# Variants of a minibinder against a bacterial DUF1203 domain-containing protein

Target sequence: MWRRVPGLVVRGHGVASGRKNDPRFPGGTLRMQLPHFRARGLDLSAYYRGTINVCIAPHRYVVRRPRCTFRHVRWHPTEPAEDFSFFDTRLETADGRRYPGLIYYPHPETKPEHVQPPDVLEVLTVFIPGLRYGDPVHLETDPAQLDIVIREAPG

Starting binder sequence: MLSEAVERVVRMMEEGEDQFRVFAEYRKLSKEERKQARRVAKAALEALRKKGLSEEEIYEKYPGKLALYGLLLARIEDGDEEAEDR

Structure prediction before any mutation:
């Protein structure tokens, strides 16, 4: 059964899409990583080559059983190998449209830089025209894969 | 000095209304009104930081409904740009 949590589109580090223009990652880290995921059976060619950063504060998430996990991925000639997990998701925009996608999760313990805060999830989906930072969204998750820990404000 | 629209959104933040609804109303504010709302929320956040609260403590012990929005709004800057950084 899908869970639904409110979220906010926030800025990330810009490395996945290449917007940061880091010379180590021409075209962005995601573009460099995609062939390695494809070689392991996950074809993301239909998706936009960047992630939508969704902040779910004050809530958190717990990794349960990812849809898939790839370990020791050497996607860069000089960067350390990393572990990556993917979780099924749907992103609902304010106009009520729902976009199937994946939560992209570079494991923090193998990621050397740009670790996301514990309340930010990175979403891979198609390009969504008009989506802006600060837009409210809802994120749907499969609690068997990734569980949302709800925190309610006291009182 | 605050417009009625800004006061309403700030009150929604203080009262802990649904976050999705709060941001939907915040997005309807003008650029200047959004700046005012951010300033008010940031002031609430800074008051808790002066007391020594960490981000985790703000979430857990004093979710500080307005202070929480101080943290969230800092992550979007002005929010007018298309979300290309993904």
């Amino acid at each position: 059964m899908w869970r639904r949590v409110p979220g906010l589109v926030v800025r990330g580090h810009g490395v996945a899409s290449g917007r940061k223009n880091d010379p180590r990652f021409p075209g962005g880290t995601l573009r460099m990583q995609l062939p390695h995921f494809r070689a392991r059976g996950l074809d993301l060619s239909a998706y936009y080559r960047g992630t939508i950063n969704v902040c779910i504060a004050p809530h958190r998430y717990v990794v349960r059983r990812p849809r898939c996990t790839f370990r020791h991925v050497r996607w860069h000639p000089t960067e350390p190998a990393e572990d990556f997990s993917f979780f099924d998701t749907r992103l609902e925009t304010a106009d009520g449209r729902r976009y199937p996608g994946l939560i992209y999760y570079p494991h923090p313990e193998t990621k050397p830089e740009h670790v996301q805060p514990p309340d930010v999830l990175e979403v891979l989906t198609v390009f969504i025209p008009g989506l802006r930072y600060g837009d409210p969204v809802h994120l749907e998750t499969d609690p068997a894969q990734l569980d949302i820990v709800i925190r309610e404000a006291p009182g | 000095m605050l417009s009625e629209a800004v006061e309403r959104v700030v009150r929604m933040m203080e009262e802990g209304e649904d976050q999705f609804r709060v941001f939907a109303e915040y997005r309807k504010l003008s650029k200047e009104e959004r700046k005012q709302a951010r300033r008010v929320a940031k002031a609430a956040l800074e008051a808790l930081r002066k007391k020594g609260l960490s981000e985790e403590e703000i979430y857990e012990k004093y979710p500080g409904k307005l202070a929480l929005y101080g943290l969230l709004l800092a992550r979007i800057e002005d929010g007018d740009e298309e979300a290309e950084d993904r």

All structures and binding effects described here were computed rather than measured and, however plausible, remain predictions.

## Helical face and nearby loop

Trial 1 introduced Ala24Val/Leu72Thr, and the predicted verdict was an improved binder. In helix 2, binder Ala24 had only grazed target Pro136, whereas the larger valine packed against it. In helix 5, threonine made the same marginal contacts as leucine with target Leu8, Cys55 and Ala57. The added nonpolar contact was a plausible source of the gain, although neither edit was tested alone. Both entered the baseline, the best design so far.

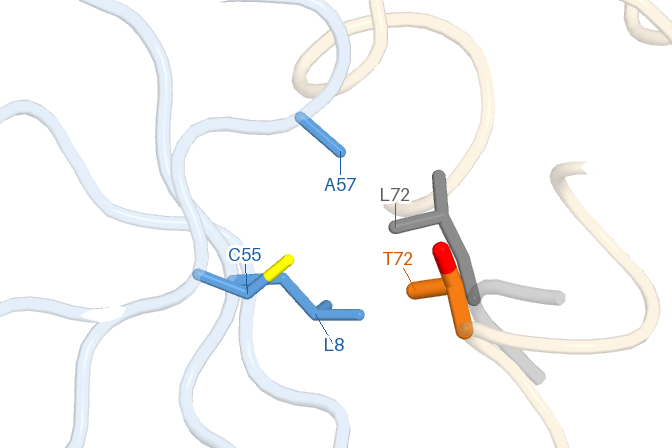
Leu72Thr beside target Leu8, Cys55 and Ala57, with the old side chain gray, the new one orange and target residues blue. Only one of the repeated predictions is pictured each time, with dashes for its possible hydrogen bonds; the description keeps to bonds found in a majority of the models.

In trial 2, after Phe20Ala/Pro63Arg, predicted binding deteriorated sharply. Binder Phe20 in helix 2 had rested on target Pro136, Val137 and His138, and binder loop residue Pro63 on target Pro58 and Pro154. The variant could not be placed reliably on the target. Losing either a broad aromatic surface or a rigid proline could have been responsible, and the baseline was kept.

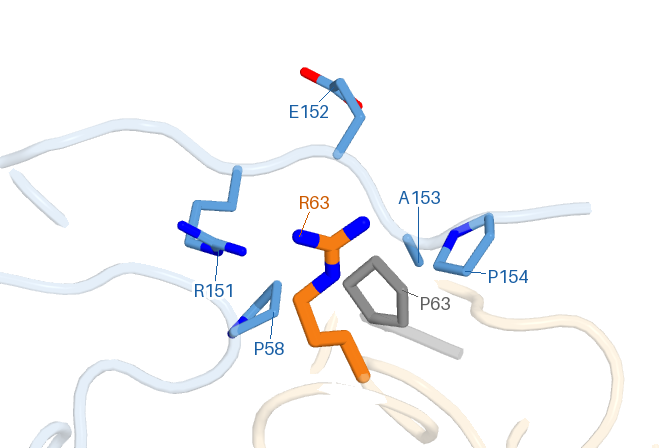
Pro63Arg with target Pro58, Arg151 and Pro154.

In trial 3, Tyr59Arg was predicted to make the binder neither tighter nor looser. The tyrosine in helix 4 had hydrogen-bonded to the backbone of target Pro58 and His59 and packed against several nearby residues. Arginine instead lay against target Pro117 and formed a salt bridge with target Asp119, while binder Arg75 lost its own bridge to that aspartate. One ion pair apparently replaced another, and the edit was not retained.

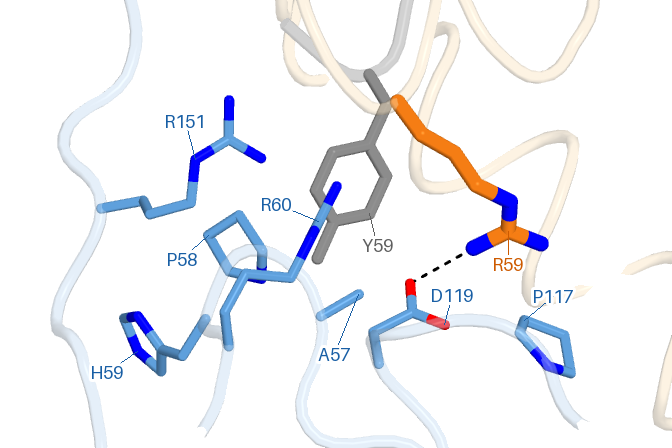
Tyr59Arg among target Pro58, His59, Arg60, Pro117 and Asp119.

## Acidic residues of the tail

When Glu81Asn/Glu82Gln was introduced in trial 4, modelled binding declined. In the binder's C-terminal tail, Glu81 had formed a salt bridge with target Arg11 and a backbone hydrogen bond with target Tyr133, while Glu82 bonded to the backbone of target Gly130. Both neutral amides merely brushed the surface. Removing the charges may have loosened the tail from this arginine-bearing region, and the pair was discarded.

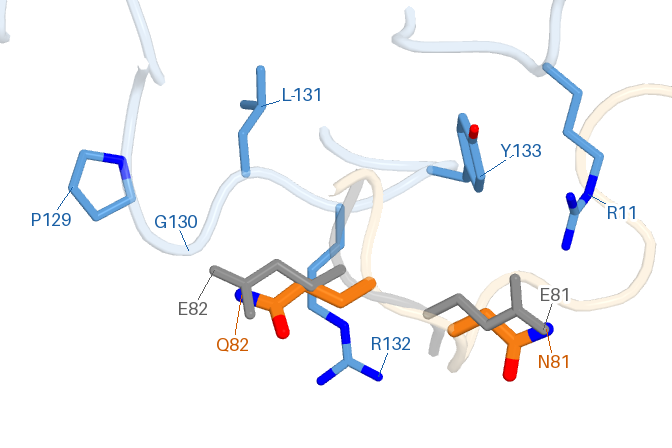
Glu81Asn/Glu82Gln near target Arg11, Gly130, Arg132 and Tyr133.

## Helix 2 and other contact sites

Trial 5 tested Phe20Ile/Leu68Phe/Thr72Phe, and the computed verdict was a severely impaired binder. The edits removed the ring that had covered target Pro136 through His138 and added two rings to helix 5, where the old residues lay near target Pro58 and Leu8. No dependable bound structure emerged, so the damage could not be assigned to any one edit. The baseline stood.

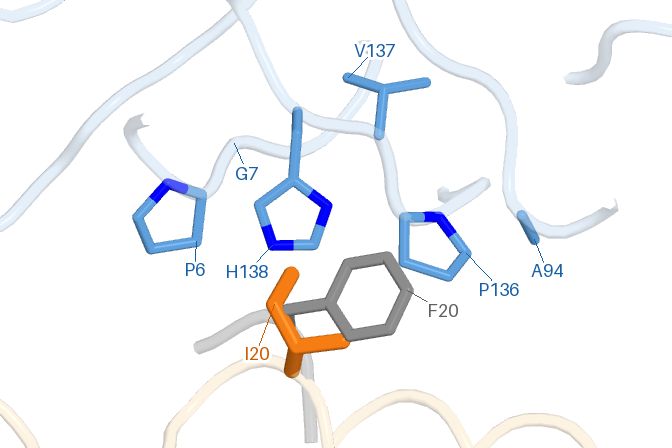
Phe20Ile with target Ala94, Pro136, Val137 and His138.

After Gln19Ser/Phe23Arg/Asp80Glu in trial 6, predicted binding deteriorated greatly. Binder Gln19 had hydrogen-bonded to the backbone of target Cys55, binder Phe23 had covered target Leu8 and Pro136, and the backbone of binder Asp80 had bonded to target Arg132. The new arrangement was too uncertain to interpret. Placing a charge on a nonpolar patch was a reasonable but unproven explanation, and none of the edits was kept.

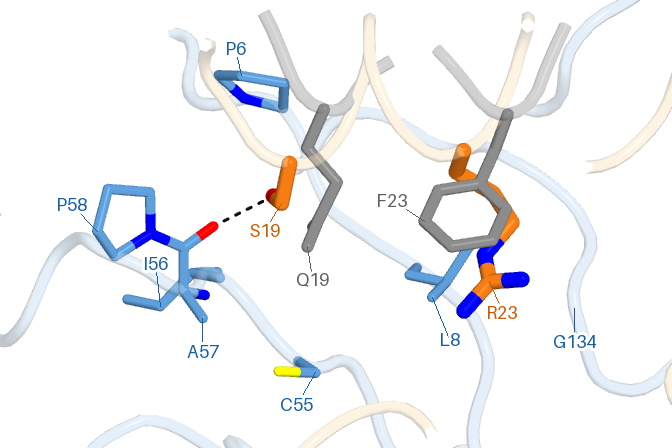
Gln19Ser and Phe23Arg with target Leu8, Cys55 and Ala57.

In trial 7, Phe20Thr alone was predicted to give a looser binder. The small polar side chain only skimmed target Pro6, Gly7 and Pro136, and binder Phe23 and Val24 also lost their packing against that last residue. This suggested that the phenyl ring both covered the target strand and helped seat its neighbours. Phenylalanine stayed.

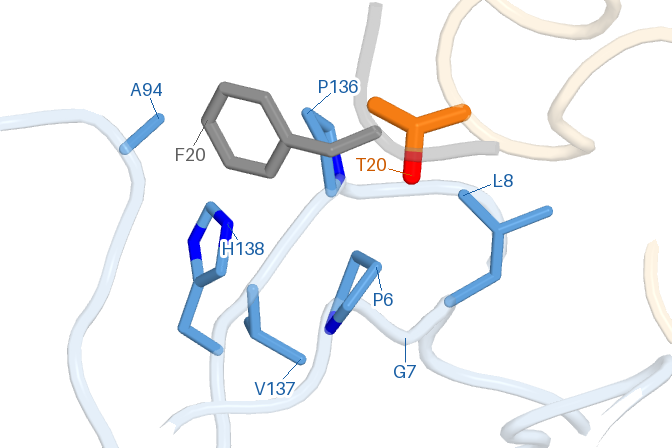
Phe20Thr beside target Pro6, Gly7, Pro136 and His138.

## Along the C-terminal tail

When Glu84His was introduced in trial 8, predicted binding improved. The glutamate had scarcely reached target Tyr48. Histidine nestled against target Tyr48, Ile52, Phe127 and Ile128, and hydrogen-bonded to the backbone of the last. A ring with polar nitrogens seemed to suit this largely nonpolar pocket with its available backbone partner. The edit joined the baseline.

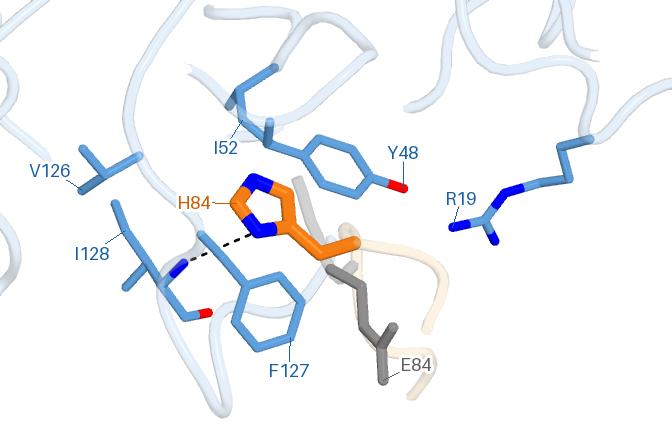
Glu84His with target Tyr48, Ile52, Phe127 and Ile128.

Trial 9 examined Asp80Asn/Asp85Ser, and the predicted verdict was an impaired binder. Binder Asn80 preserved the backbone hydrogen bond to target Arg132. Binder Ser85 added a hydrogen bond to target Tyr48 but gave up the aspartate's packing and salt bridge with target Arg19. That exchange may have been unfavourable, though the two edits were not separated. Both aspartates remained.

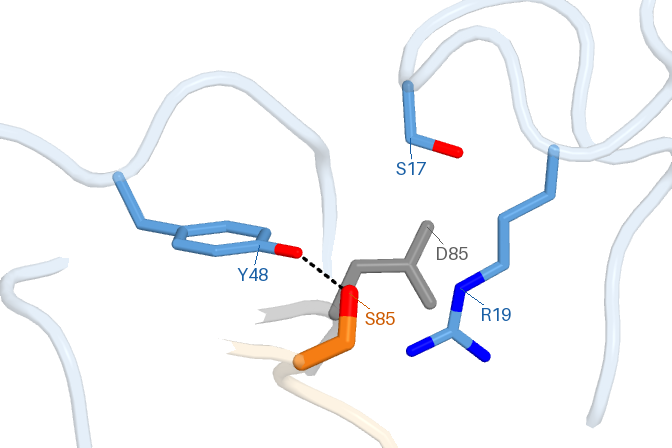
Asp85Ser near target Ser17, Arg19 and Tyr48.

## Helices 4 and 5 with the tail

In trial 10, Tyr59Arg was applied to the baseline now carrying His84, and modelled binding deteriorated. Arginine again traded the tyrosine's hydrogen bonds to target Pro58 and His59 for a salt bridge with target Asp119. Binder Arg75 lost its bridge as before, and this time also its packing against target Pro117. The two arginines appeared to compete, with a neutral result in one background and a cost in the other.

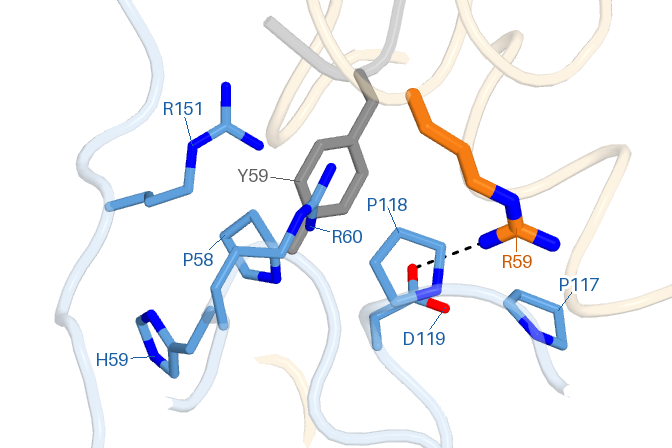
Tyr59Arg with target Pro58, Pro117, Pro118 and Asp119.

In trial 11, Gly79Leu/His84Phe made the binder looser in the prediction. Binder Leu79, like the glycine, hardly engaged the target. Binder Phe84 occupied the histidine's pocket and also reached target Leu131, but could not hydrogen-bond to target Ile128. The salt bridge from binder Glu77 to target Arg11 disappeared too. Either the lost polar contacts or reduced flexibility in the tail could have explained the result, and neither edit was kept.

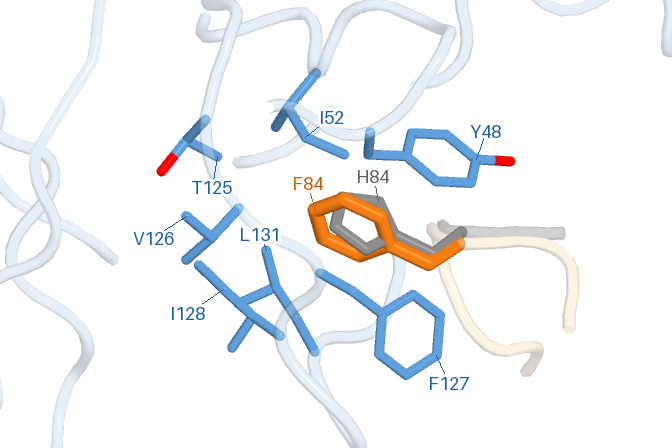
His84Phe among target Tyr48, Ile52, Phe127, Ile128 and Leu131.

When Ile76Tyr was introduced in trial 12, computed binding declined. Just beyond helix 5, the isoleucine had fitted against target Leu8, Val10, Tyr133 and Gly134, of which tyrosine retained only Val10. The long, flat side chain seemed a poorer match than the compact, branched one. New salt bridges elsewhere did not rescue the variant, and isoleucine stayed.

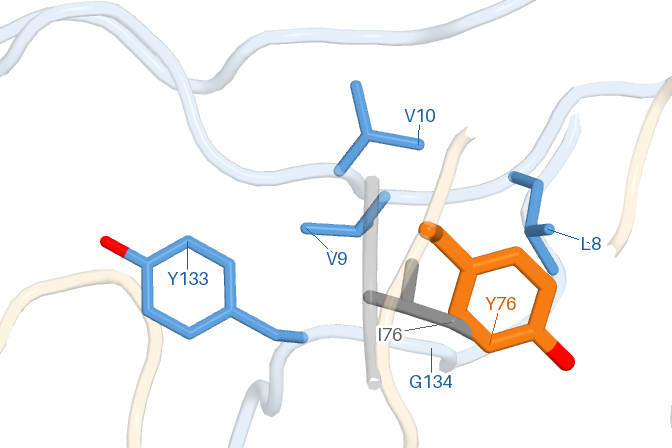
Ile76Tyr beside target Leu8, Val10, Tyr133 and Gly134.

Trial 13 combined Gly64Ile/Arg75Trp, and the predicted verdict was a greatly impaired binder. Binder Arg75 in helix 5 had contacted target Val10 and Pro117, made a backbone hydrogen bond with target Arg11 and paired with target Asp119. Binder Gly64 had lain at the edge of target Pro58. The variant yielded no trustworthy complex. Tryptophan could not supply the ion pair, and isoleucine may have strained the glycine's loop. Both edits were dropped.

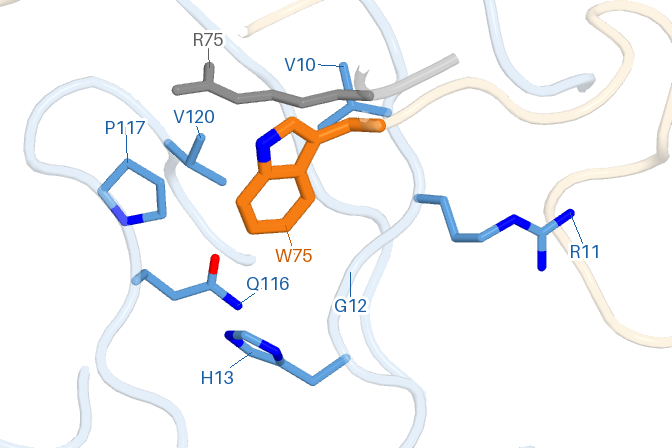
Arg75Trp with target Val10, Arg11 and Pro117.

After Tyr59Arg/Glu60Arg/Ile76Leu in trial 14, predicted binding fell steeply. Binder Glu60 in helix 4 had formed salt bridges with target Arg60 and Arg151, whereas its positively charged replacement found no stable contact. Binder Arg59 again paired with target Asp119, and binder Leu76 kept most of the isoleucine's contacts but missed target Leu8. Charge repulsion plausibly contributed, although its share was unknown. The baseline was unchanged.

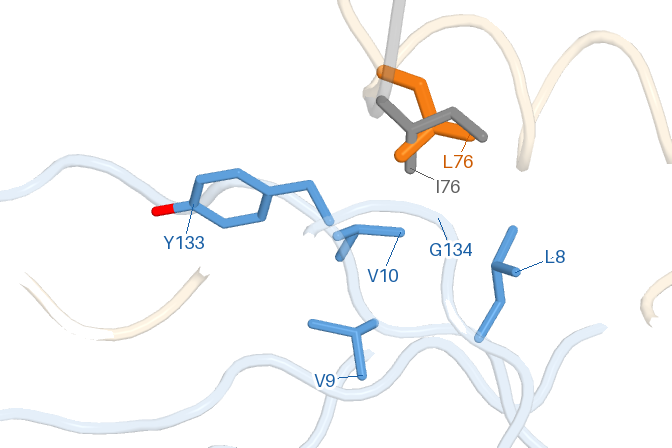
Ile76Leu near target Leu8, Val10, Tyr133 and Gly134.

In trial 15, Leu68Phe/Thr72Leu/Arg86Lys was predicted to give a tighter binder. Binder Phe68 spanned target Ala57 and Pro58, where leucine had packed only against the proline. Binder position 72 returned to its starting leucine, still with marginal contacts. At the tail's tip, lysine lay against target Phe127, whereas arginine had lacked a steady partner. The added packing may have outweighed losses elsewhere, including the contact of binder Val24 with target Pro136. All three edits were carried forward, showing that Leu68Phe, also present in trial 5, was acceptable in different company.

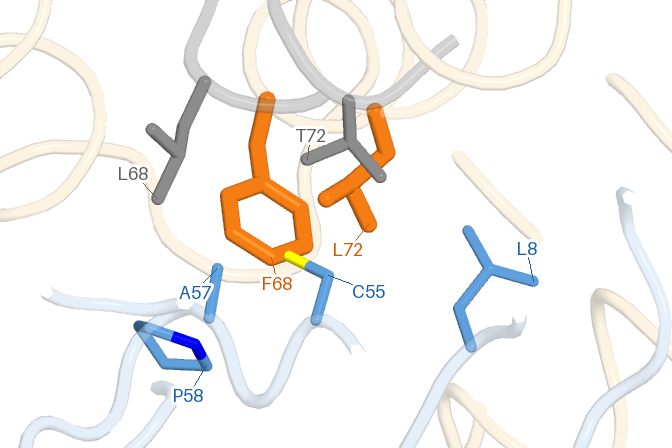
Leu68Phe and Thr72Leu with target Leu8, Cys55, Ala57 and Pro58.

When Glu77Asp was introduced in trial 16, modelled binding improved. The shorter acid, early in the tail, kept the salt bridge with target Arg11 and also packed against it. Binder Asp80 gained a salt bridge with target Arg132 and binder Arg27 a hydrogen bond to the backbone of target Tyr133, although binder Glu56 lost its bridges to target Arg60 and Arg151. The shorter reach may have drawn the tail closer, and the edit was retained.

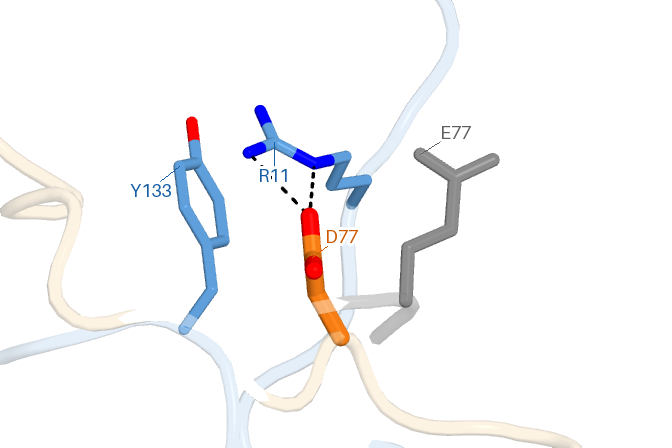
Glu77Asp beside target Arg11 and Tyr133.

## The whole interface

The best design came from trial 16 and was predicted to bind far better than the start. It carried Ala24Val/Leu68Phe/Glu77Asp/Glu84His/Arg86Lys.

Final binder sequence: MLSEAVERVVRMMEEGEDQFRVFVEYRKLSKEERKQARRVAKAALEALRKKGLSEEEIYEKYPGKLAFYGLLLARIDDGDEEAHDK

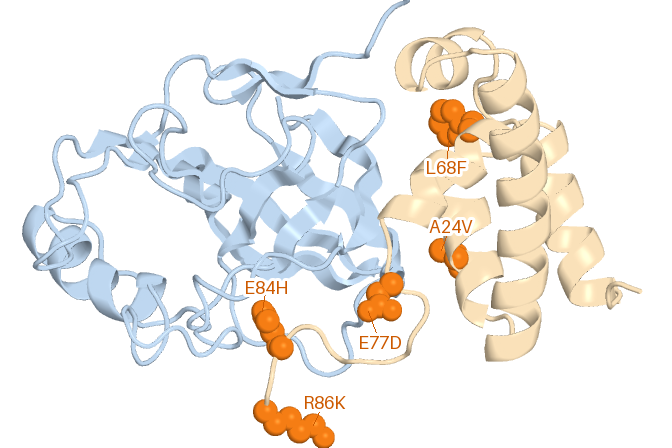
The final complex, with the target pale blue, the binder pale orange and side chains that differ from the start as orange spheres.

On the helical face, the predictions favored nonpolar cover: aromatic rings at binder positions 20 and 23 around target Pro136, a large hydrophobic residue at 68 against target Pro58, and isoleucine just past the helix at 76, near target Leu8 and Gly134. In the tail, they favored histidine at 84, which offered both ring packing and a hydrogen bond to target Ile128. Single edits supported the choices at 20, 76 and 84, while those at 23 and 68 rested on combinations.

The predictions also favored complementary charges. Acids at binder positions 77, 80, 81 and 85 faced target Arg11, Arg19 and Arg132, with aspartate preferred to glutamate at 77, and binder Arg75 paired with target Asp119. The changes to avoid were shrinking binder Phe20, placing tyrosine at 76 and adding a rival arginine at 59. Combined edits also argued against neutralizing the tail's acids, replacing binder Arg75 with tryptophan and putting positive charge at binder positions 23 or 60.